# A nanobody against a DUF1127 domain-containing protein

The nanobody covers a largely helical surface of the DUF1127 domain-containing protein from Harenicola maris, where acidic side chains lie beside nonpolar ones. All structures here, and every gain, loss or tie, are computed estimates rather than measurements.

Target sequence: MANAFALDRIAPGYTDKFQRAFARYQANRELKKAYRATLNELQELSNRELSDLGMHRSNLRSIAYQAVYHAG

Starting nanobody: QVQLQESGGGLVQAGGSLRLSCAASGSTLSRGRSGWYRQAPGKQREFVAISLKFINLPAGSVKGRFTISRDNAKNTVYLQMNSLEPEDTAVYYCNVNINGQSYWGQGTQVTVSA

This is the structural model for those sequences.
């Protein structure tokens, strides 16, 4: 396991690369939590509520995924 | 005891916009899910939009025209209604579900003239 100070002296910016990779990992972890929470909430809706939203239970995973990972 | 108060309804010309508000007291909206329903005379109450923890969803009939949002600091949920049509004329109700308990406001009238 590399020492962060030693790596910076040998390969400048090495600590920054680790920091960016860890931030990306944490962001992906938060997206997965949001996806599972969203899917759970959609699964708790009644068939009538889903129909009013134009949804079917077979589509809920895709809908939750698009909503969380392609938010915008 | 959770209480909901809707406001912002009124008379508007077709193509116009309104913003409905639903102020909550007795609990925080962040603890549950919020939604808007509407009921026109002689029709069943229908779902308009729902705000979940991470996502907001309009009903298909109003997608692209209506947007639900929350302001947790004001403990208020909103319905922004754009490109209004006479068919949107109804009483609009706020609904909140917290810990399996469903709460309803008194409703606010929206009338869209041709």

Numbering runs sequentially along each chain, not by an antibody scheme. Residues belong to the binder unless marked as the target's.

Initially, framework Tyr37 and Gln44 hydrogen-bond to target Glu49 and Arg48, respectively, and Phe47 lies against target Asp52 and Leu53. CDR1 contributes Arg33, while CDR2 supplies mostly nonpolar contacts. This design is the first running best.

## CDR2 and neighboring CDR1

The first mutant combines p.Ile50Leu, p.Leu52Val and p.Lys53Arg. Ile50 touches target Leu53, Leu52 touches target Glu41 and Leu42, and Lys53 makes a backbone hydrogen bond to target Glu41. The predicted effect is about neutral, so the running best stands. Val52 loses target Leu42 and Phe54 loses its contacts, but Arg33 gains a salt bridge to target Glu41, perhaps compensating.

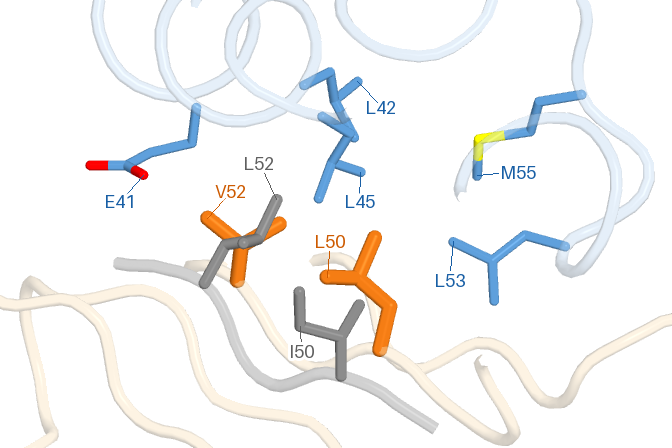
Edits p.Ile50Leu and p.Leu52Val, with old side chains gray, new ones orange, and target residues, including Glu41, Leu42 and Leu53, blue. These views use one predicted model apiece and draw its polar contacts as dashes; the text follows the consensus of the predictions, so the two can differ.

Next come p.Arg33Met, p.Phe54Trp, p.Leu57Asp and p.Pro58Met. Arg33 rests on target Leu45, Phe54 on target Ala34 and Ala37, and Leu57 on target Leu53 and Met55, while Pro58 grazes target Leu53. The calculation strongly disfavors this mutant and cannot place it reliably. A carboxylate facing nonpolar residues may contribute, though no edit is isolated.

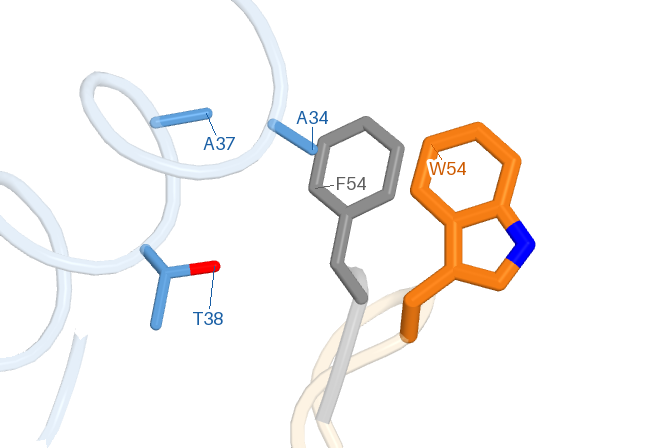
Edit p.Phe54Trp, laid onto the earlier pose, near target Ala34, Ala37 and Thr38.

The edits p.Leu52Pro, p.Pro58Ser and p.Ala59Thr replace the leucine against target Glu41 and Leu42 and two residues that brush target Leu53. The predicted effect is negative. The binding geometry is uncertain, but proline could plausibly distort CDR2 while removing leucine's packing.

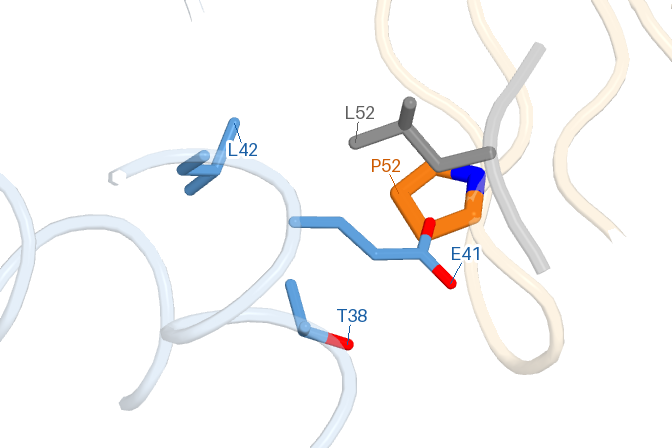
Edit p.Leu52Pro beside target Thr38, Glu41 and Leu42.

With p.Arg33Gln, p.Lys53Glu and p.Pro58Leu, the affected contacts are to target Leu45, Glu41 and, marginally, Leu53. This mutant comes out behind in the prediction, with no dependable placement. Losing two positive charges while adding a negative one may suit the acidic surface poorly.

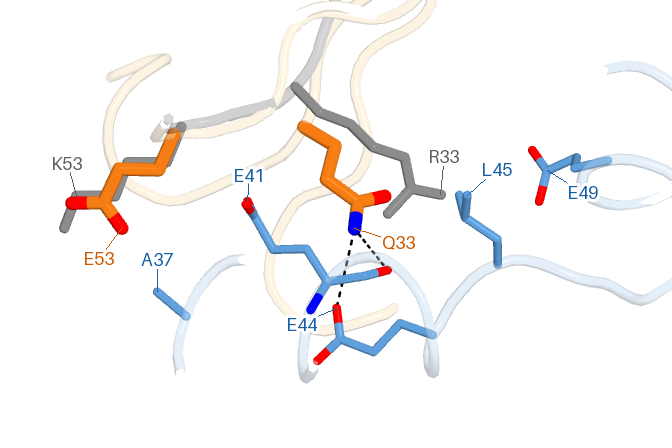
Edits p.Arg33Gln and p.Lys53Glu near target Glu41, Glu44 and Leu45.

Another mutant carries p.Phe54Tyr, p.Asn56Asp and p.Leu57Asn. Phe54 covers target Ala34 and Ala37, Asn56 has no stable partner, and Leu57 meets target Leu53 and Met55. The set is computed to be favorable and becomes the running best. Tyr54 keeps both alanine contacts, while Asp56 and Asn57 make no lasting ones. The binder shifts, bringing Gln44, Glu46 and Phe47 against target Arg48, Asp52 and Leu45, respectively, so better framework seating may explain the gain.

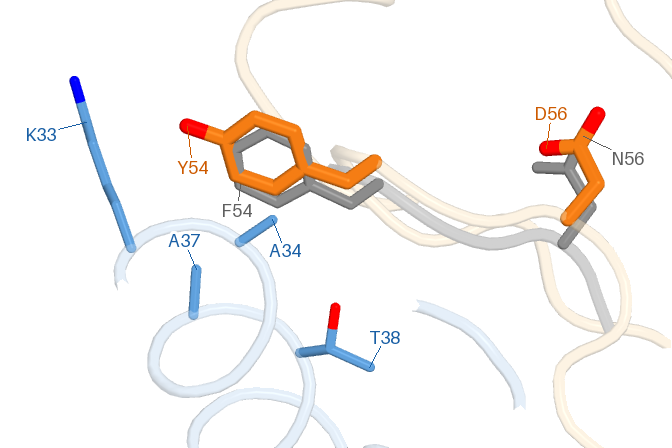
Edits p.Phe54Tyr and p.Asn56Asp with target Lys33, Ala34, Ala37 and Thr38.

## The loops along the target helices

The edits p.Ile55Leu, p.Asn97Arg and p.Ser102Asn change an isoleucine now against target Ala67 and Val68, plus two CDR3 residues without steady partners. The prediction is roughly a tie, and none is kept. In a shifted pose, Leu55 reaches target Leu42, Ile63 and Ala67, and Arg97 forms a salt bridge with target Glu44. Losses elsewhere, including Lys53's backbone hydrogen bond, may offset these gains.

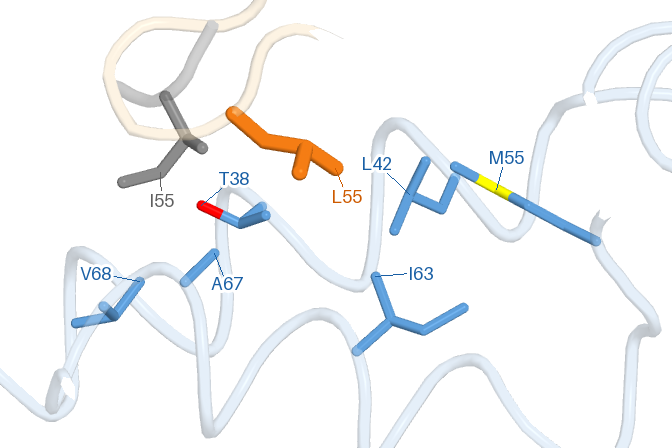
Edit p.Ile55Leu among target Leu42, Ile63, Ala67 and Val68.

Consider p.Arg33Gln, p.Tyr54His and p.Ile55Val. Arg33 skims target Glu41 and Leu45, Tyr54 covers target Ala34 and Ala37, and Ile55 meets target Ala67 and Val68. The combination is expected to hurt badly. No trustworthy pose emerges, but the smaller CDR2 side chains may cover the nonpolar patch poorly.

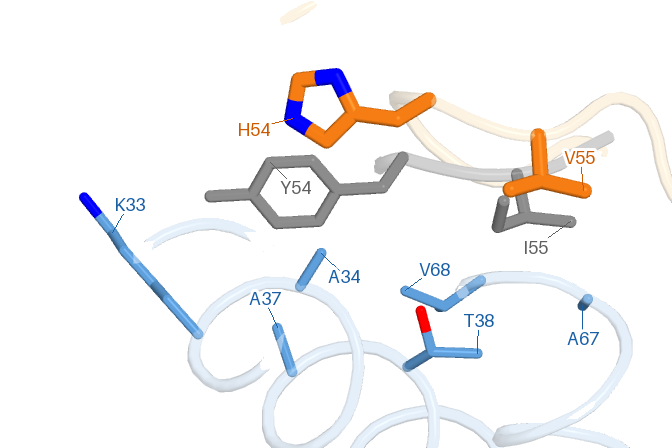
Edits p.Tyr54His and p.Ile55Val, laid onto the earlier pose, near target Ala34, Ala37, Ala67 and Val68.

The next mutant has p.Gly32Ser, p.Leu52Gly and p.Pro58Gln. Leu52 lies against target Glu41 and Leu42, Gly32 grazes target Glu41, and Pro58 grazes target Leu42, Ile63 and Ala67. It falls far behind in the prediction, and its placement is unresolved. Glycine at 52 removes a packing side chain and may loosen the loop.

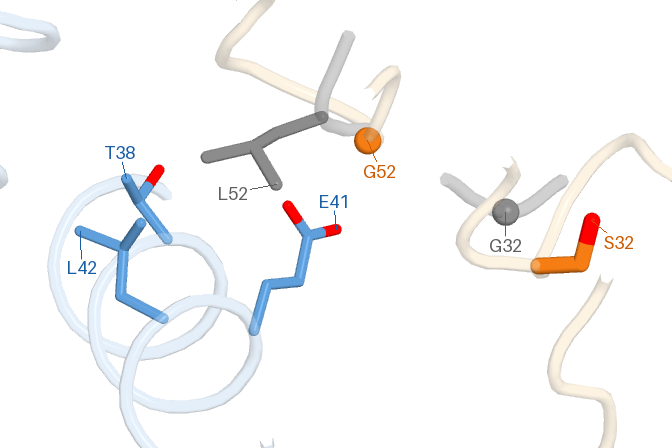
Edits p.Leu52Gly and p.Gly32Ser beside target Thr38, Glu41 and Leu42.

Now p.Pro58Tyr joins p.Asn97Arg and p.Ser102Asn, replacing that lightly engaged proline and the two unengaged CDR3 residues. The calculation favors this mutant, making it the running best. The pose shifts, and Arg97 forms salt bridges with target Glu41 and Glu44. Arg33 also engages target Glu41, through a salt bridge and a hydrogen bond to its backbone. Tyr58 and Asn102 make only glancing contact. Charge pairing probably drives the gain, but the same CDR3 edits tied earlier, so their value seems to depend on CDR2 and the pose.

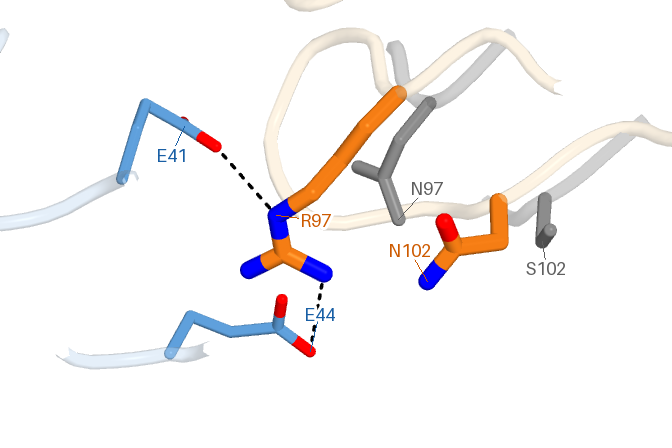
Edits p.Asn97Arg and p.Ser102Asn with target Glu41 and Glu44.

## Around target Glu41, Glu44 and Leu53

The edits p.Asn57Leu, p.Tyr58Ser and p.Arg97Lys alter Asn57, now against target Met55, Tyr58, which brushes target Leu53, and the bridging Arg97. The predicted effect is strongly negative. Leu57 reaches target Leu53 and Met55, but Lys97 hardly reaches target Glu44, and Arg33 loses its salt bridges. Charge alone may be insufficient, since arginine's broad guanidinium group offers hydrogen-bond geometries that lysine lacks.

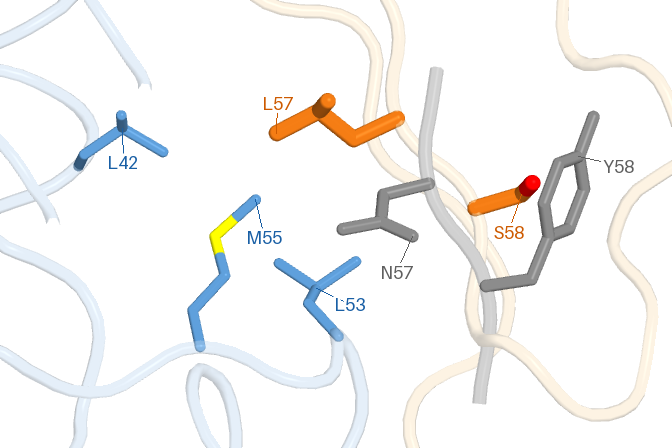
Edits p.Asn57Leu and p.Tyr58Ser near target Leu42, Leu53 and Met55.

Take p.Tyr54Asn, p.Tyr58Arg and p.Arg97Tyr. Tyr54 now sits against target Ala34, Ala67 and Val68, Tyr58 skims target Leu53, and Arg97 pairs with both target glutamates. The result is computed to be highly unfavorable, with no reliable arrangement. Losing aromatic packing and the CDR3 charge together is a likely cause.

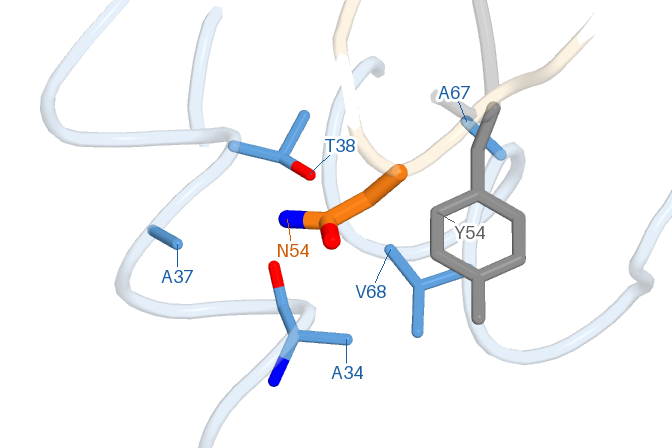
Edit p.Tyr54Asn, laid onto the earlier pose, near target Ala34, Ala67 and Val68.

Another mutant combines p.Arg33Tyr, p.Ile50Phe, p.Asn57Trp and p.Ala59Arg. Arg33 bridges target Glu41 and Glu44, Ile50 touches target Leu53, Asn57 touches target Met55, and Ala59 grazes target Asp52 and Leu53. It is heavily disfavored by the calculation, which settles on no clear pose. Tyrosine cannot replace the salt bridges, and the added rings may crowd the interface.

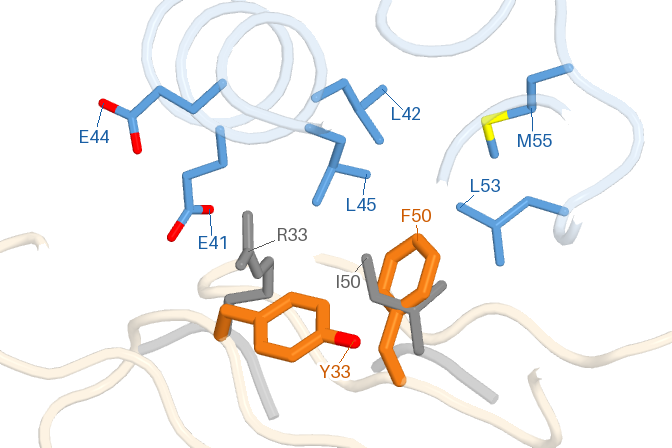
Edits p.Arg33Tyr and p.Ile50Phe with target Glu41, Glu44, Leu45 and Leu53.

The edits p.Arg33Asp, p.Tyr54Ser, p.Tyr58Met and p.Arg97Ser replace both arginines at the target glutamates and the tyrosines by target Ala34 and Leu53. This mutant comes out far behind in the prediction. Its contacts cannot be assigned, but Asp33 would plausibly repel the glutamates, and serine offers little packing surface.

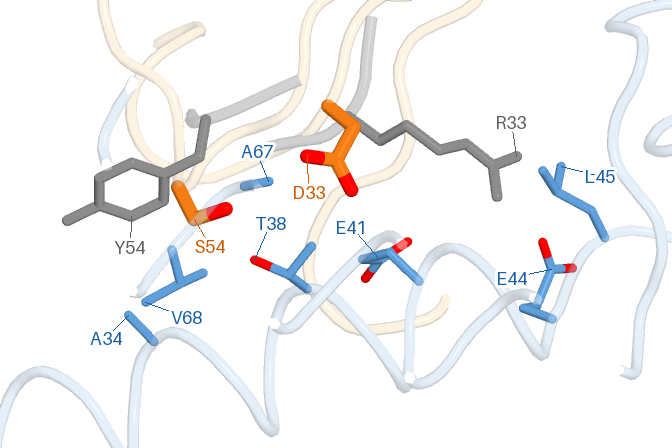
Edits p.Arg33Asp and p.Tyr54Ser, laid onto the earlier pose, near target Ala34, Glu41, Glu44 and Ala67.

## The interface rim and the nonpolar patch

In p.Leu29Ile, p.Gly32Ala and p.Asn102Asp, the first two positions lack steady contacts and Asn102 brushes target Glu44. Together they are expected to hurt. None of the new residues holds a contact, and Arg33 loses its grip on target Glu41. An extra carboxylate near the target glutamates may disturb the charge network.

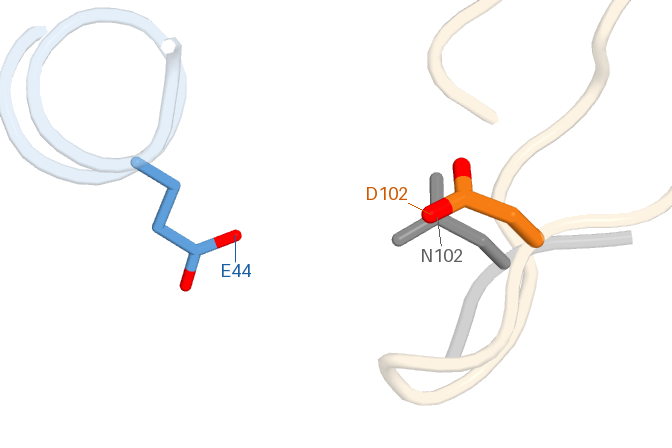
Edit p.Asn102Asp with target Glu44.

Next are p.Tyr58Ile, p.Ala59Lys and p.Arg97Asn, at two light contacts with target Leu53 and the CDR3 bridge to target Glu41 and Glu44. The predicted effect is sharply negative. In a shifted pose, Ile58 meets target Leu42 and Met55, but Lys59 and Asn97 are unengaged and Arg33 releases target Glu41. The added packing apparently cannot repay the lost salt bridges.

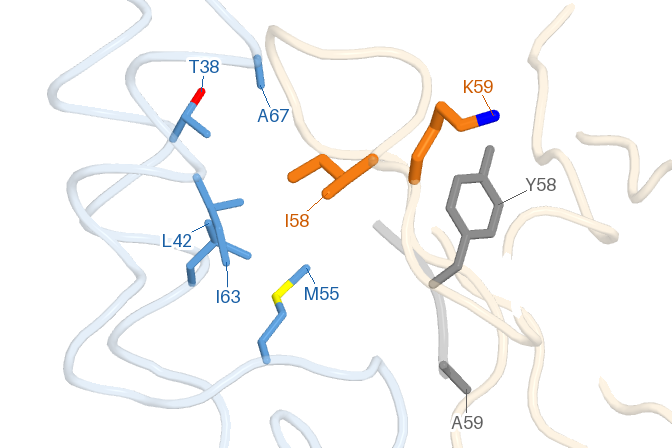
Edits p.Tyr58Ile and p.Ala59Lys, with the old binder laid onto the new pose, near target Leu42, Met55 and Ile63.

A further mutant carries p.Gly32Ala, p.Ser34Leu, p.Lys53Glu and p.Ile55Leu. Of the old residues, only Ile55 has steady partners, now target Thr38 and Ala67. The predicted effect is positive, and all four edits enter the running best. Leu55 nestles against target Leu42, Ile63 and Ala67, while the others remain unengaged. Its fit may help once the salt bridges are established, but the edit is not isolated and also appeared in an earlier tie.

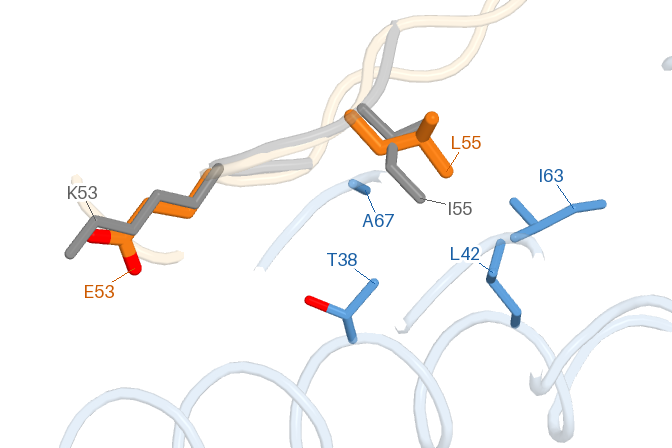
Edits p.Ile55Leu and p.Lys53Glu with target Thr38, Leu42, Ile63 and Ala67.

The edits p.Ile50Leu, p.Tyr54Phe and p.Leu55Lys change Ile50 on target Leu53, Tyr54 on target Ala34, Ala67 and Val68, and Leu55 on target Leu42, Ile63 and Ala67. The calculation strongly disfavors them and gives no credible pose. Burying lysine's charge is the likeliest cause, as the other edits are conservative.

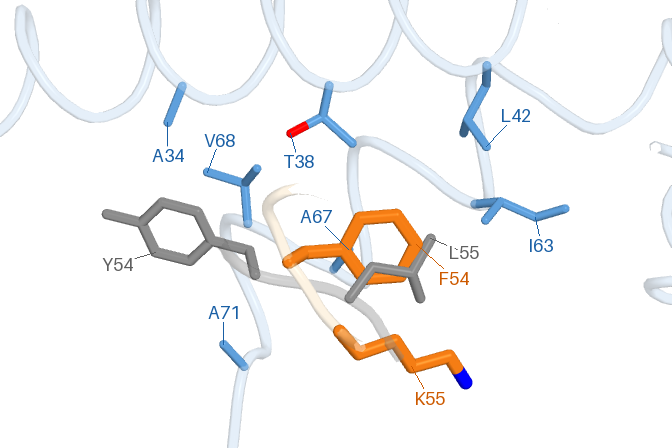
Edits p.Tyr54Phe and p.Leu55Lys among target Ala34, Leu42, Ile63, Ala67 and Val68.

With p.Asn57Asp, p.Tyr58Ser and p.Asn102Ser, the old residues touch target Met55 and, lightly, target Leu53 and Glu44. The mutant is computed to be unfavorable. Asp57 and Ser58 keep similar contacts and Ser102 disengages, while Arg33 loses its hydrogen bond to target Glu41 and its bridge to target Glu44. That indirect loss may matter, though the contacts do not explain how it arises.

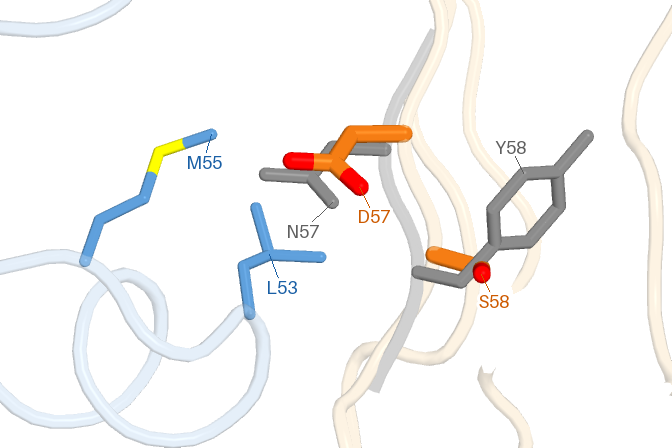
Edits p.Asn57Asp and p.Tyr58Ser beside target Leu53 and Met55.

## The whole interface

The overall best design comes out far ahead of the start in the prediction, with a confidently modelled interface. It carries p.Gly32Ala, p.Ser34Leu, p.Lys53Glu, p.Phe54Tyr, p.Ile55Leu, p.Asn56Asp, p.Leu57Asn, p.Pro58Tyr, p.Asn97Arg and p.Ser102Asn.

Final nanobody: QVQLQESGGGLVQAGGSLRLSCAASGSTLSRARLGWYRQAPGKQREFVAISLEYLDNYAGSVKGRFTISRDNAKNTVYLQMNSLEPEDTAVYYCNVRINGQNYWGQGTQVTVSA

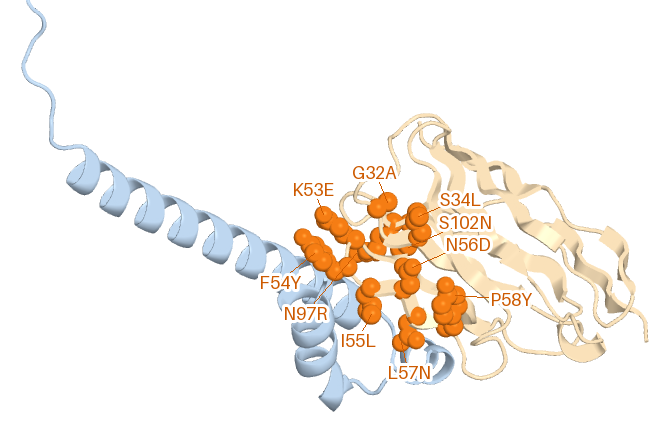
The final complex, with the target pale blue, the binder pale orange and side chains that differ from the start as orange spheres.

The predictions favor arginines at binder positions 33 and 97, both paired with target Glu41 and Glu44. Beside them, they favor nonpolar CDR2 contacts: Ile50 on target Leu53, Leu52 on target Leu42, tyrosine at 54 over target Ala34, Ala67 and Val68, and leucine at 55 against target Leu42, Ile63 and Ala67. Asn57 and Tyr58 accompany the favored pose, although the tyrosine's slight contact leaves its role unclear. The unedited framework residues Tyr37, Gln44, Glu46 and Phe47 hold the target stretch from Leu45 to Leu53.

Because the edits come in groups, advice on single positions remains inference. With that caution, the predictions argue against replacing either arginine, adding an acid at 33 or 102, putting glycine or proline at 52, shrinking 54 to a small polar residue, or placing a charge at 55.